User: The target is a putative quinol monooxygenase from Paracoccus, with this sequence: MYKFIITIDCQPGTRSQILARAPAAQAATRAEPGCLAYDFYTCTDDPERLVFVETWKDRAAHDFHMEQPYTKAFIAFHEQFHRHFTFETINVAG

The starting binder is a nanobody of 113 residues: QVQLVESGGGLVQPGRSLRLSCAASGYTISNYVGAWYRQAPGKQRELVASIGGRGNTDYADSVKGRFTISRDNGKNTVYLQMNSLKPEDTAVYYCNVSYGRYWGQGTQVTVSS

Here is the predicted structure of the unmutated complex.
Amino acid sequence: MYKFIITIDCQPGTRSQILARAPAAQAATRAEPGCLAYDFYTCTDDPERLVFVETWKDRAAHDFHMEQPYTKAFIAFHEQFHRHFTFETINVAG
Amino acid sequence: QVQLVESGGGLVQPGRSLRLSCAASGYTISNYVGAWYRQAPGKQRELVASIGGRGNTDYADSVKGRFTISRDNGKNTVYLQMNSLKPEDTAVYYCNVSYGRYWGQGTQVTVSS
């Protein structure tokens, strides 16, 4: 199992633009055979914070996801808005 | 698959400059967040600088005013210009693309008299 957690402090007013595209990105990604979870979260008291939590069967499942046209389009859209970010990668054998 | 190759590291005296390059192949990375991380012996890897798909940048406080991240999308490459180097900048520098998803192998920067 491969888990990826990205915390983004968005530029002011841009989180809502990313969230507007989230349903389509989630629907397409959750249909992939190796996607175990693909979820977005907001902070209750920070209007600029957005958290991506992705869970993949294995690294190959994540690599397949990254090659999809809808993934590339979503990345091209949302990776322009950060002020700061952090990430965590968790690899659990079995 | 994205492959990232860093170059430009080396041994330099304090006060000198180096320019790191991270050339990507396999995919066009122009719309991805590019970043430089560094890791000194016995320390955690830390973000040095990042550049977003439309040129938005962020810097660690310890390097602001001395380091500049940039990109050349025609060459599919991210750069780190490091000026006024200090011994504290000694580390392995890693290129990263897309919020920690893709990593280079690292290039050593050593700042010493």

Where on the target does it sit?

Model: It covers a site where target helices carrying M66, I75 and E79 meet strands carrying I6, E54, F85 and F87, beside a loop bearing H82. Numbering runs sequentially along each chain and follows no antibody scheme. All the structures and binding outcomes here are computed, and none is measured.

User: The first candidate is S50I in CDR2. The binder's serine hydrogen-bonds to target H82 and rests against F85. Is the mutation predicted to strengthen binding?

Model: No, predicted binding gets far weaker. No reliable placement emerges for the nanobody, so there are no new contacts to read. The larger, branched isoleucine may not fit where serine sits.

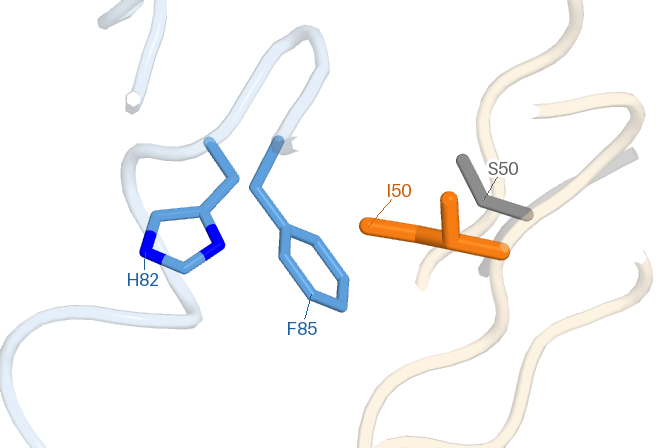
S50I is shown with the old side chain in gray, the new one in orange, and target H82 and F85 in blue. Only one of the repeated predictions is pictured each time, with dashes for its possible hydrogen bonds; only those that persist from model to model count as bonds in the text.

User: Binder Y99 in CDR3 lies against target I6, I8, H78, E79, H82 and F85. What is the expected effect of Y99I?

Model: Positive. Predicted binding improves, and this candidate becomes the running best. Isoleucine keeps target I6, E79 and F85, reaches F87, and adds a backbone hydrogen bond to E79. Binder L47 also comes against target F85. A compact aliphatic side chain probably settles into this hydrophobic patch better than the long tyrosine.

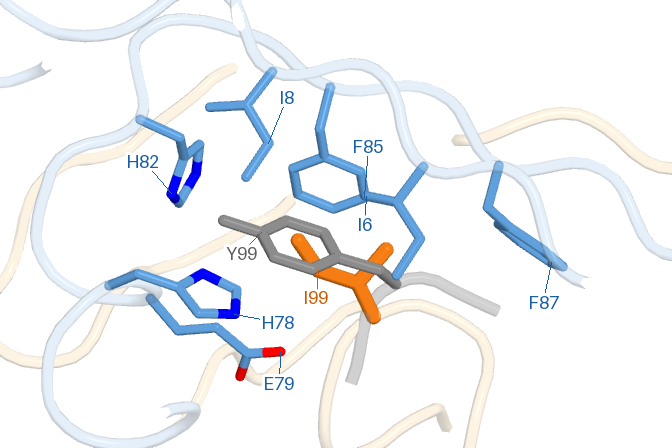
Y99I is shown among target I6, I8, H78, E79, H82, F85 and F87.

User: In the running best, D58 of CDR2 hydrogen-bonds to target H84. Determine whether predicted binding rises after D58N.

Model: No, it falls sharply in the model. Asparagine touches target H84 and bonds to the backbone of R83, while binder S50 and N56 lose hydrogen bonds to target H82. The aspartate may hold CDR2 in the position those neighbouring bonds require.

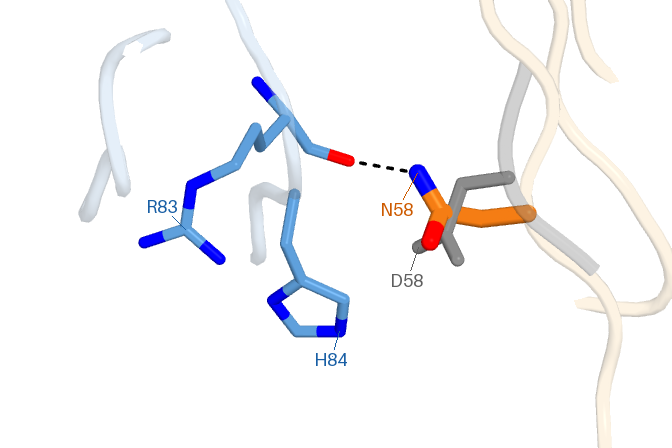
D58N is shown beside target R83 and H84.

User: Binder Y102 in CDR3 leans on target M66. Does Y102F strengthen modelled binding?

Model: No, modelled binding stays about the same, and the running best keeps tyrosine. Phenylalanine still meets target M66, which suggests that the ring makes the contact and the hydroxyl adds little.

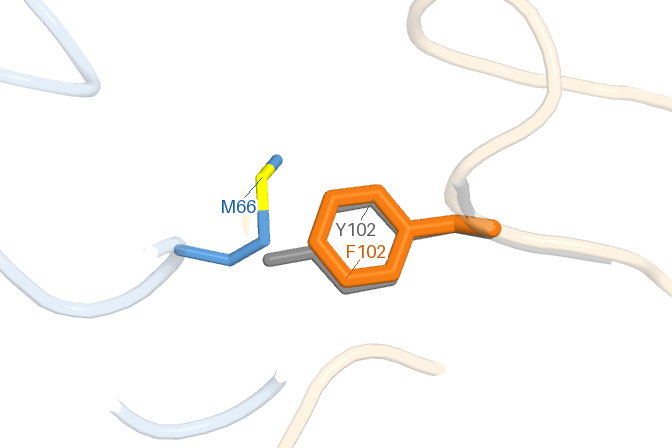
Y102F is shown next to target M66.

User: S50W puts tryptophan in place of the binder serine that contacts target H82 and F85. What is its predicted effect?

Model: Negative, and by a wide margin in the prediction. Tryptophan lies against target H82, R83 and F85, but hydrogen bonds from binder G53, N56 and D58 to target E79, H82 and H84, respectively, disappear. Its bulk seems to pry CDR2 away from its polar partners.

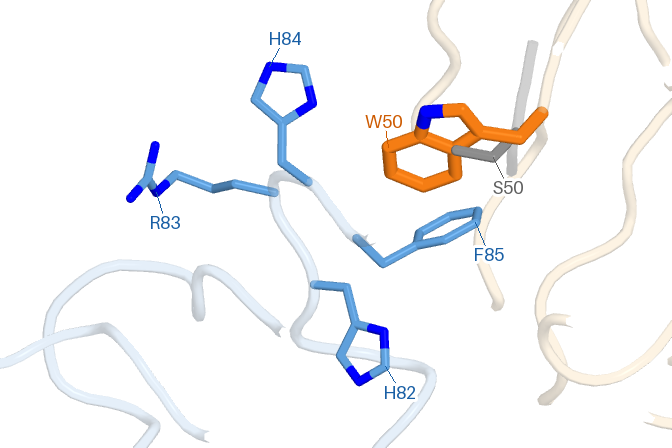
S50W is shown with target H82, R83, H84 and F85.

User: Binder N56 in CDR2 hydrogen-bonds to both the backbone and the side chain of target H82. Does computed binding rise after N56T?

Model: No, computed binding falls steeply. Threonine bonds to target Q11 instead. Binder S50 loses its bond to target H82 and binder I99 its backbone bond to target E79, and gains such as a bond from binder R54 to target Q80 do not compensate. Asparagine's amide, with its separate donor and acceptor, probably suits the histidine in a way the shorter threonine cannot.

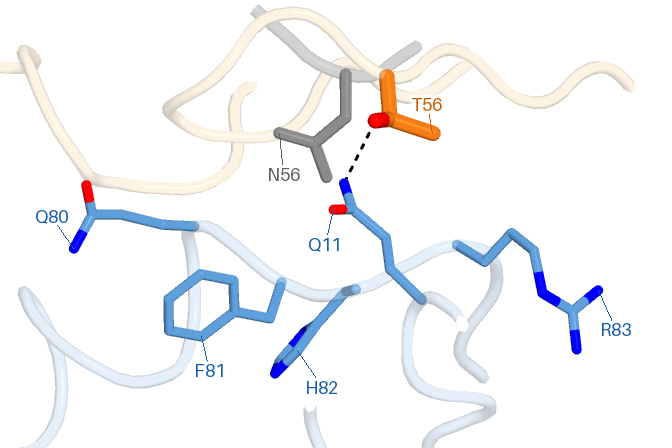
N56T is shown with target Q11, Q80, F81, H82 and R83.

User: S50T adds a methyl group to the binder serine beside target H82 and F85. Is it expected to strengthen binding?

Model: No, binding is expected to be much weaker, and the model finds no dependable arrangement for the complex. Threonine retains a hydroxyl yet fares badly, like isoleucine and tryptophan, so limited space is the likeliest shared cause.

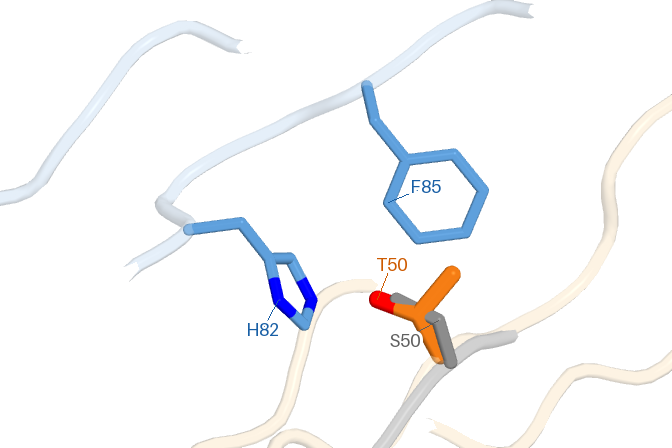
S50T is laid onto the earlier design's pose, near target H82 and F85.

User: Binder Y32 in CDR1 hydrogen-bonds to the backbone of target K72 and sits against I75 and A76. How does Y32R affect predicted binding?

Model: Negatively, with a large predicted loss and no trustworthy bound structure. Arginine may be a poor substitute for a ring lying along the helix, and it would bring positive charge near target K72.

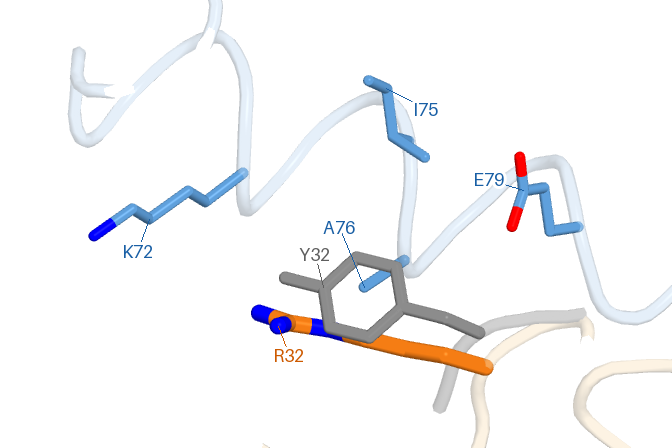
Y32R is overlaid on the earlier design's pose, with target K72, I75, A76 and E79.

User: Y102H changes the binder ring that touches target M66. Determine whether modelled binding rises.

Model: No, it drops heavily in the model, and the nanobody's position becomes uncertain. Since phenylalanine is tolerated here, histidine is perhaps too small or too polar to partner the methionine.

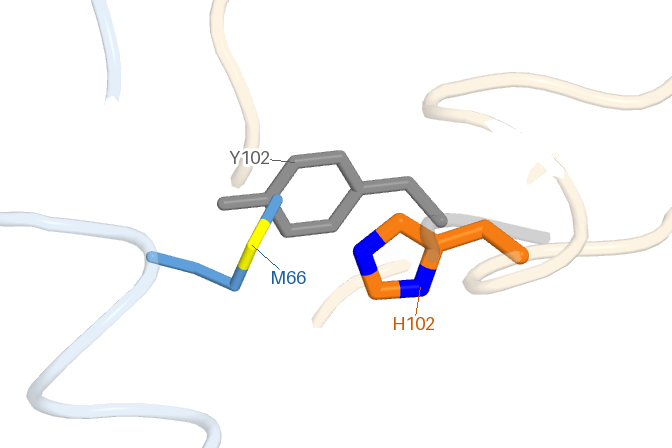
Y102H is shown beside target M66.

User: Y32I replaces the binder tyrosine that contacts target K72, I75 and A76. Does it strengthen predicted binding?

Model: No, predicted binding gets much weaker, with no credible docking to inspect. Hydrophobicity alone appears insufficient. Both isoleucine and arginine lack tyrosine's flat ring and its hydroxyl, and these candidates cannot tell us which matters more.

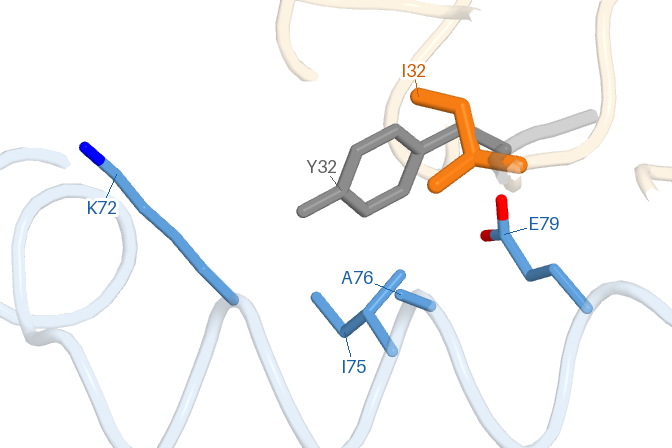
Y32I is placed on the earlier design's pose, alongside target K72, I75, A76 and E79.

User: Binder R101 in CDR3 forms a salt bridge with target E54, hydrogen-bonds to H62, and touches F4 and M66. What is the computed effect of R101F?

Model: Negative. Computed binding is far poorer, and the complex has no well-defined geometry. Phenylalanine can supply neither the salt bridge nor the hydrogen bond, which plausibly explains the loss.

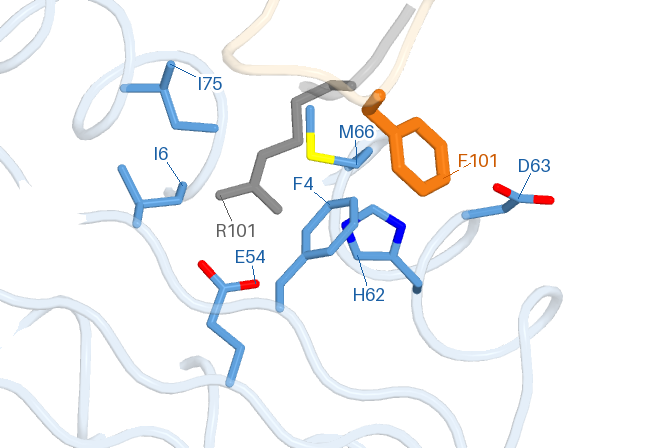
R101F is laid onto the earlier design's pose, among target residues including F4, E54, H62 and M66.

User: Binder V33 in CDR1 makes a backbone hydrogen bond to target E79 and nestles against E79 and F85. Does predicted binding rise after V33T?

Model: Yes, it rises in the prediction, making Y99I/V33T the running best. Threonine keeps those contacts and adds hydrogen bonds to target E79 and H82, although binder S50 gives up its own bond to that histidine. With nearly the shape of valine, threonine probably satisfies these polar neighbours without disturbing the fit.

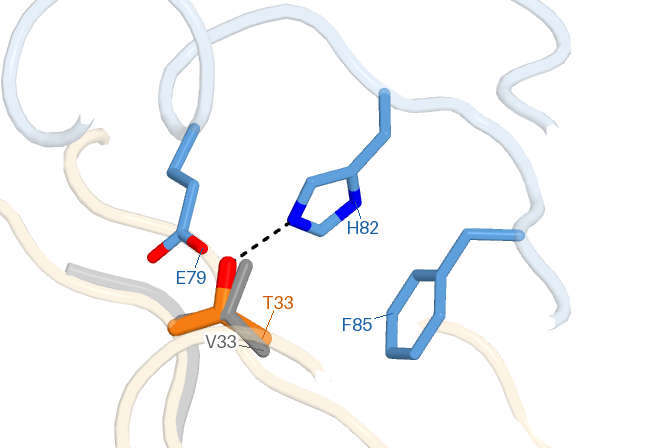
V33T is shown with target E79, H82 and F85.

User: On that background, Y102M swaps the binder ring against target M66 for a flexible chain. Is binding predicted to strengthen?

Model: No, it is predicted to weaken greatly, and no convincing binding mode appears. Together with the phenylalanine and histidine results, this suggests that the position needs a six-membered aromatic ring.

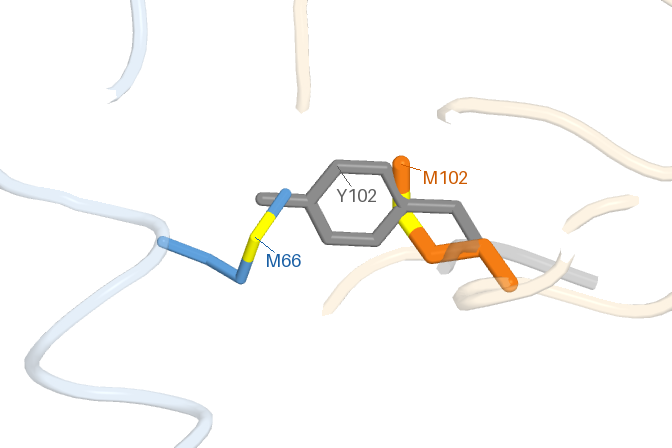
Y102M is shown next to target M66.

User: Binder T33 now hydrogen-bonds to target E79 and H82 and also touches F85. What is the modelled effect of T33H?

Model: Negative. Modelled binding is much worse, and the interface cannot be placed with confidence. Histidine can form hydrogen bonds too, but its ring is probably too large for a space that accepts valine and threonine.

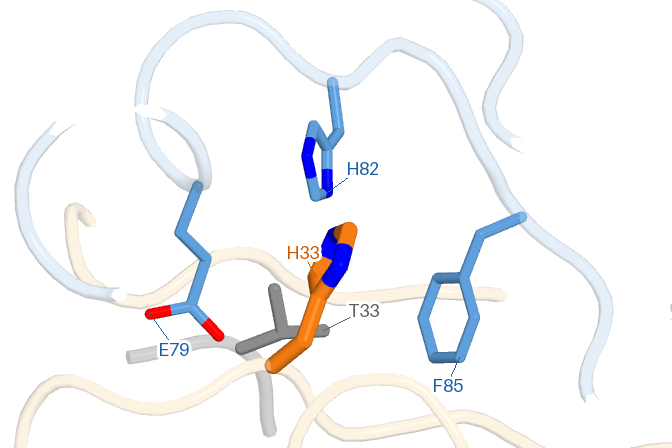
T33H is shown among target E79, H82 and F85.

User: Binder S98 in CDR3 hydrogen-bonds to target E79. Determine whether computed binding rises after S98D.

Model: No, computed binding falls a long way, leaving no reliable structure of the complex. Aspartate would put a negative charge beside target E79, so repulsion is a likely cause.

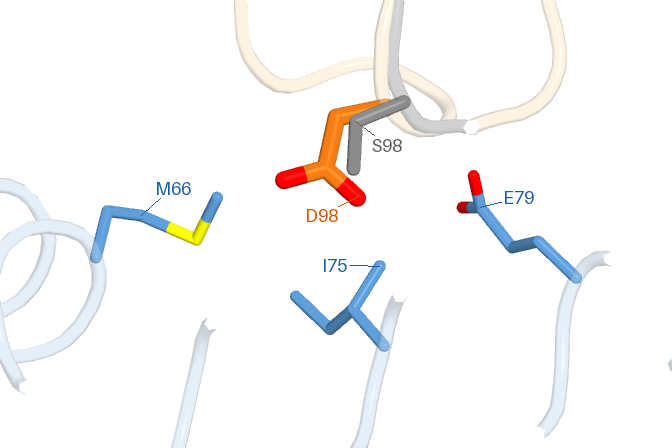
S98D is overlaid on the earlier design's pose, near target M66, I75 and E79.

User: Y32R comes up again, now on Y99I/V33T, where the binder tyrosine still contacts target K72, I75 and A76. Does it strengthen predicted binding here?

Model: No, predicted binding is again far weaker and the placement unresolved. The neighbouring threonine apparently does not make up for losing the tyrosine.

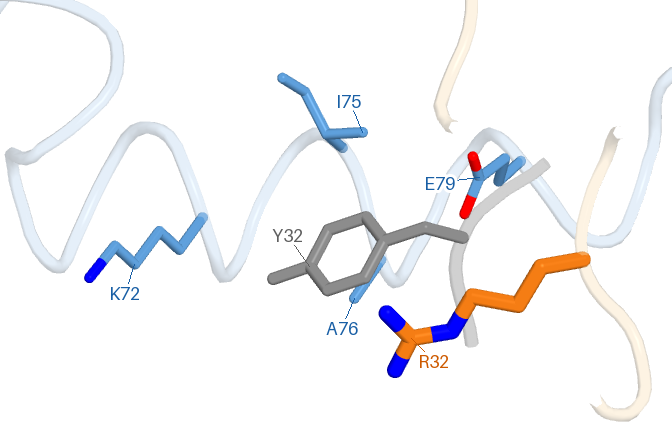
Y32R is shown with target K72, I75, A76 and E79.

User: R101Y replaces the binder arginine that pairs with target E54 and contacts H62, F4 and M66. What is the expected effect?

Model: Negative. The expected loss is large, and the model settles on no clear complex. A hydroxyl on the ring does not rescue this position, which points to a need for arginine's charge and reach.

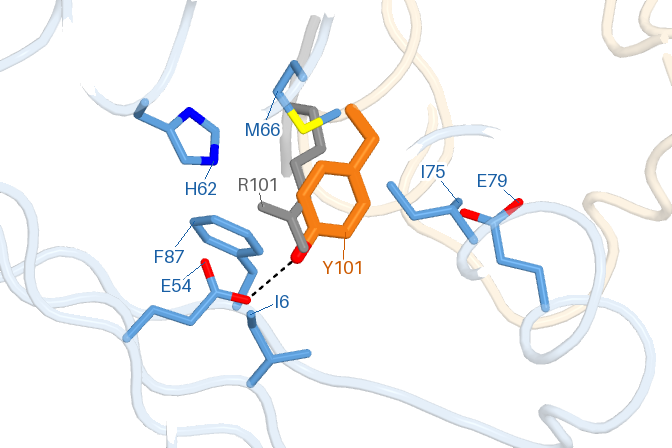
R101Y is shown among target residues including E54, H62 and M66.

User: S98V puts valine in place of the binder serine that hydrogen-bonds to target E79. Does modelled binding rise?

Model: Yes, modelled binding rises, and the mutation joins the running best. Valine trades the hydrogen bond for contact with target I75. Binder T33 loses some packing against target E79 and H82 but keeps its hydrogen bonds to them. The serine's bond may be dispensable because the glutamate has other partners, making a nonpolar contact more useful.

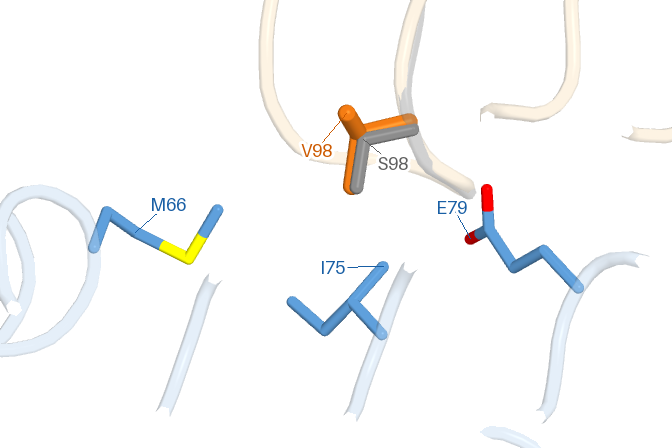
S98V is shown with target M66, I75 and E79.

User: Which design is best overall?

Model: V33T/S98V/Y99I, which is predicted to bind far better than the starting nanobody and has a confidently modelled interface. Its sequence is: QVQLVESGGGLVQPGRSLRLSCAASGYTISNYTGAWYRQAPGKQRELVASIGGRGNTDYADSVKGRFTISRDNGKNTVYLQMNSLKPEDTAVYYCNVVIGRYWGQGTQVTVSS

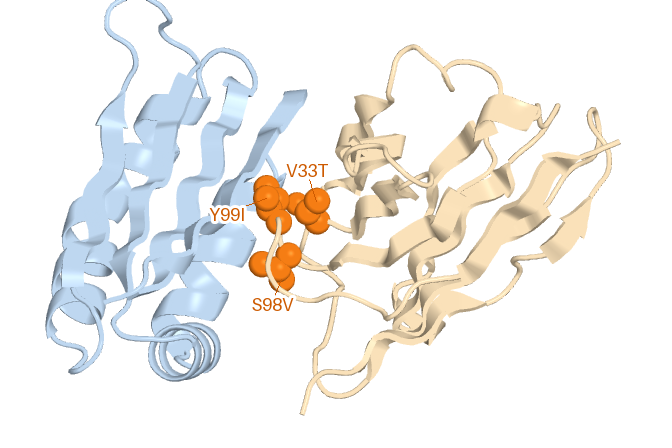
The whole final complex is shown with the target in pale blue, the binder in pale orange, and the V33T/S98V/Y99I side chains as orange spheres.

User: What does this target want from a binder?

Model: The predictions favor compact hydrophobic side chains in CDR3, with binder I99 against target I6, F85 and F87, and binder V98 against target I75. The binder's framework residues Y37, L47 and W103 help cover the same phenylalanines. Along the helices, the model prefers tyrosine at binder position 32 and tyrosine or phenylalanine at 102, while binder R101 supplies the charge that pairs with target E54.

The polar side of the predicted interface centres on target E79 and H82. It favors a small hydrogen-bonding threonine at binder position 33, the backbone of binder G53 against target E79, asparagine at 56 for target H82, and aspartate at 58 for target H84.

On the binder, the predictions argue against enlarging S50, putting a bulky ring at 33, placing negative charge at 98, exchanging R101 for an aromatic residue, or giving up the six-membered rings at 32 and 102. Even conservative changes in CDR2, such as S50T and D58N, carry a large predicted cost.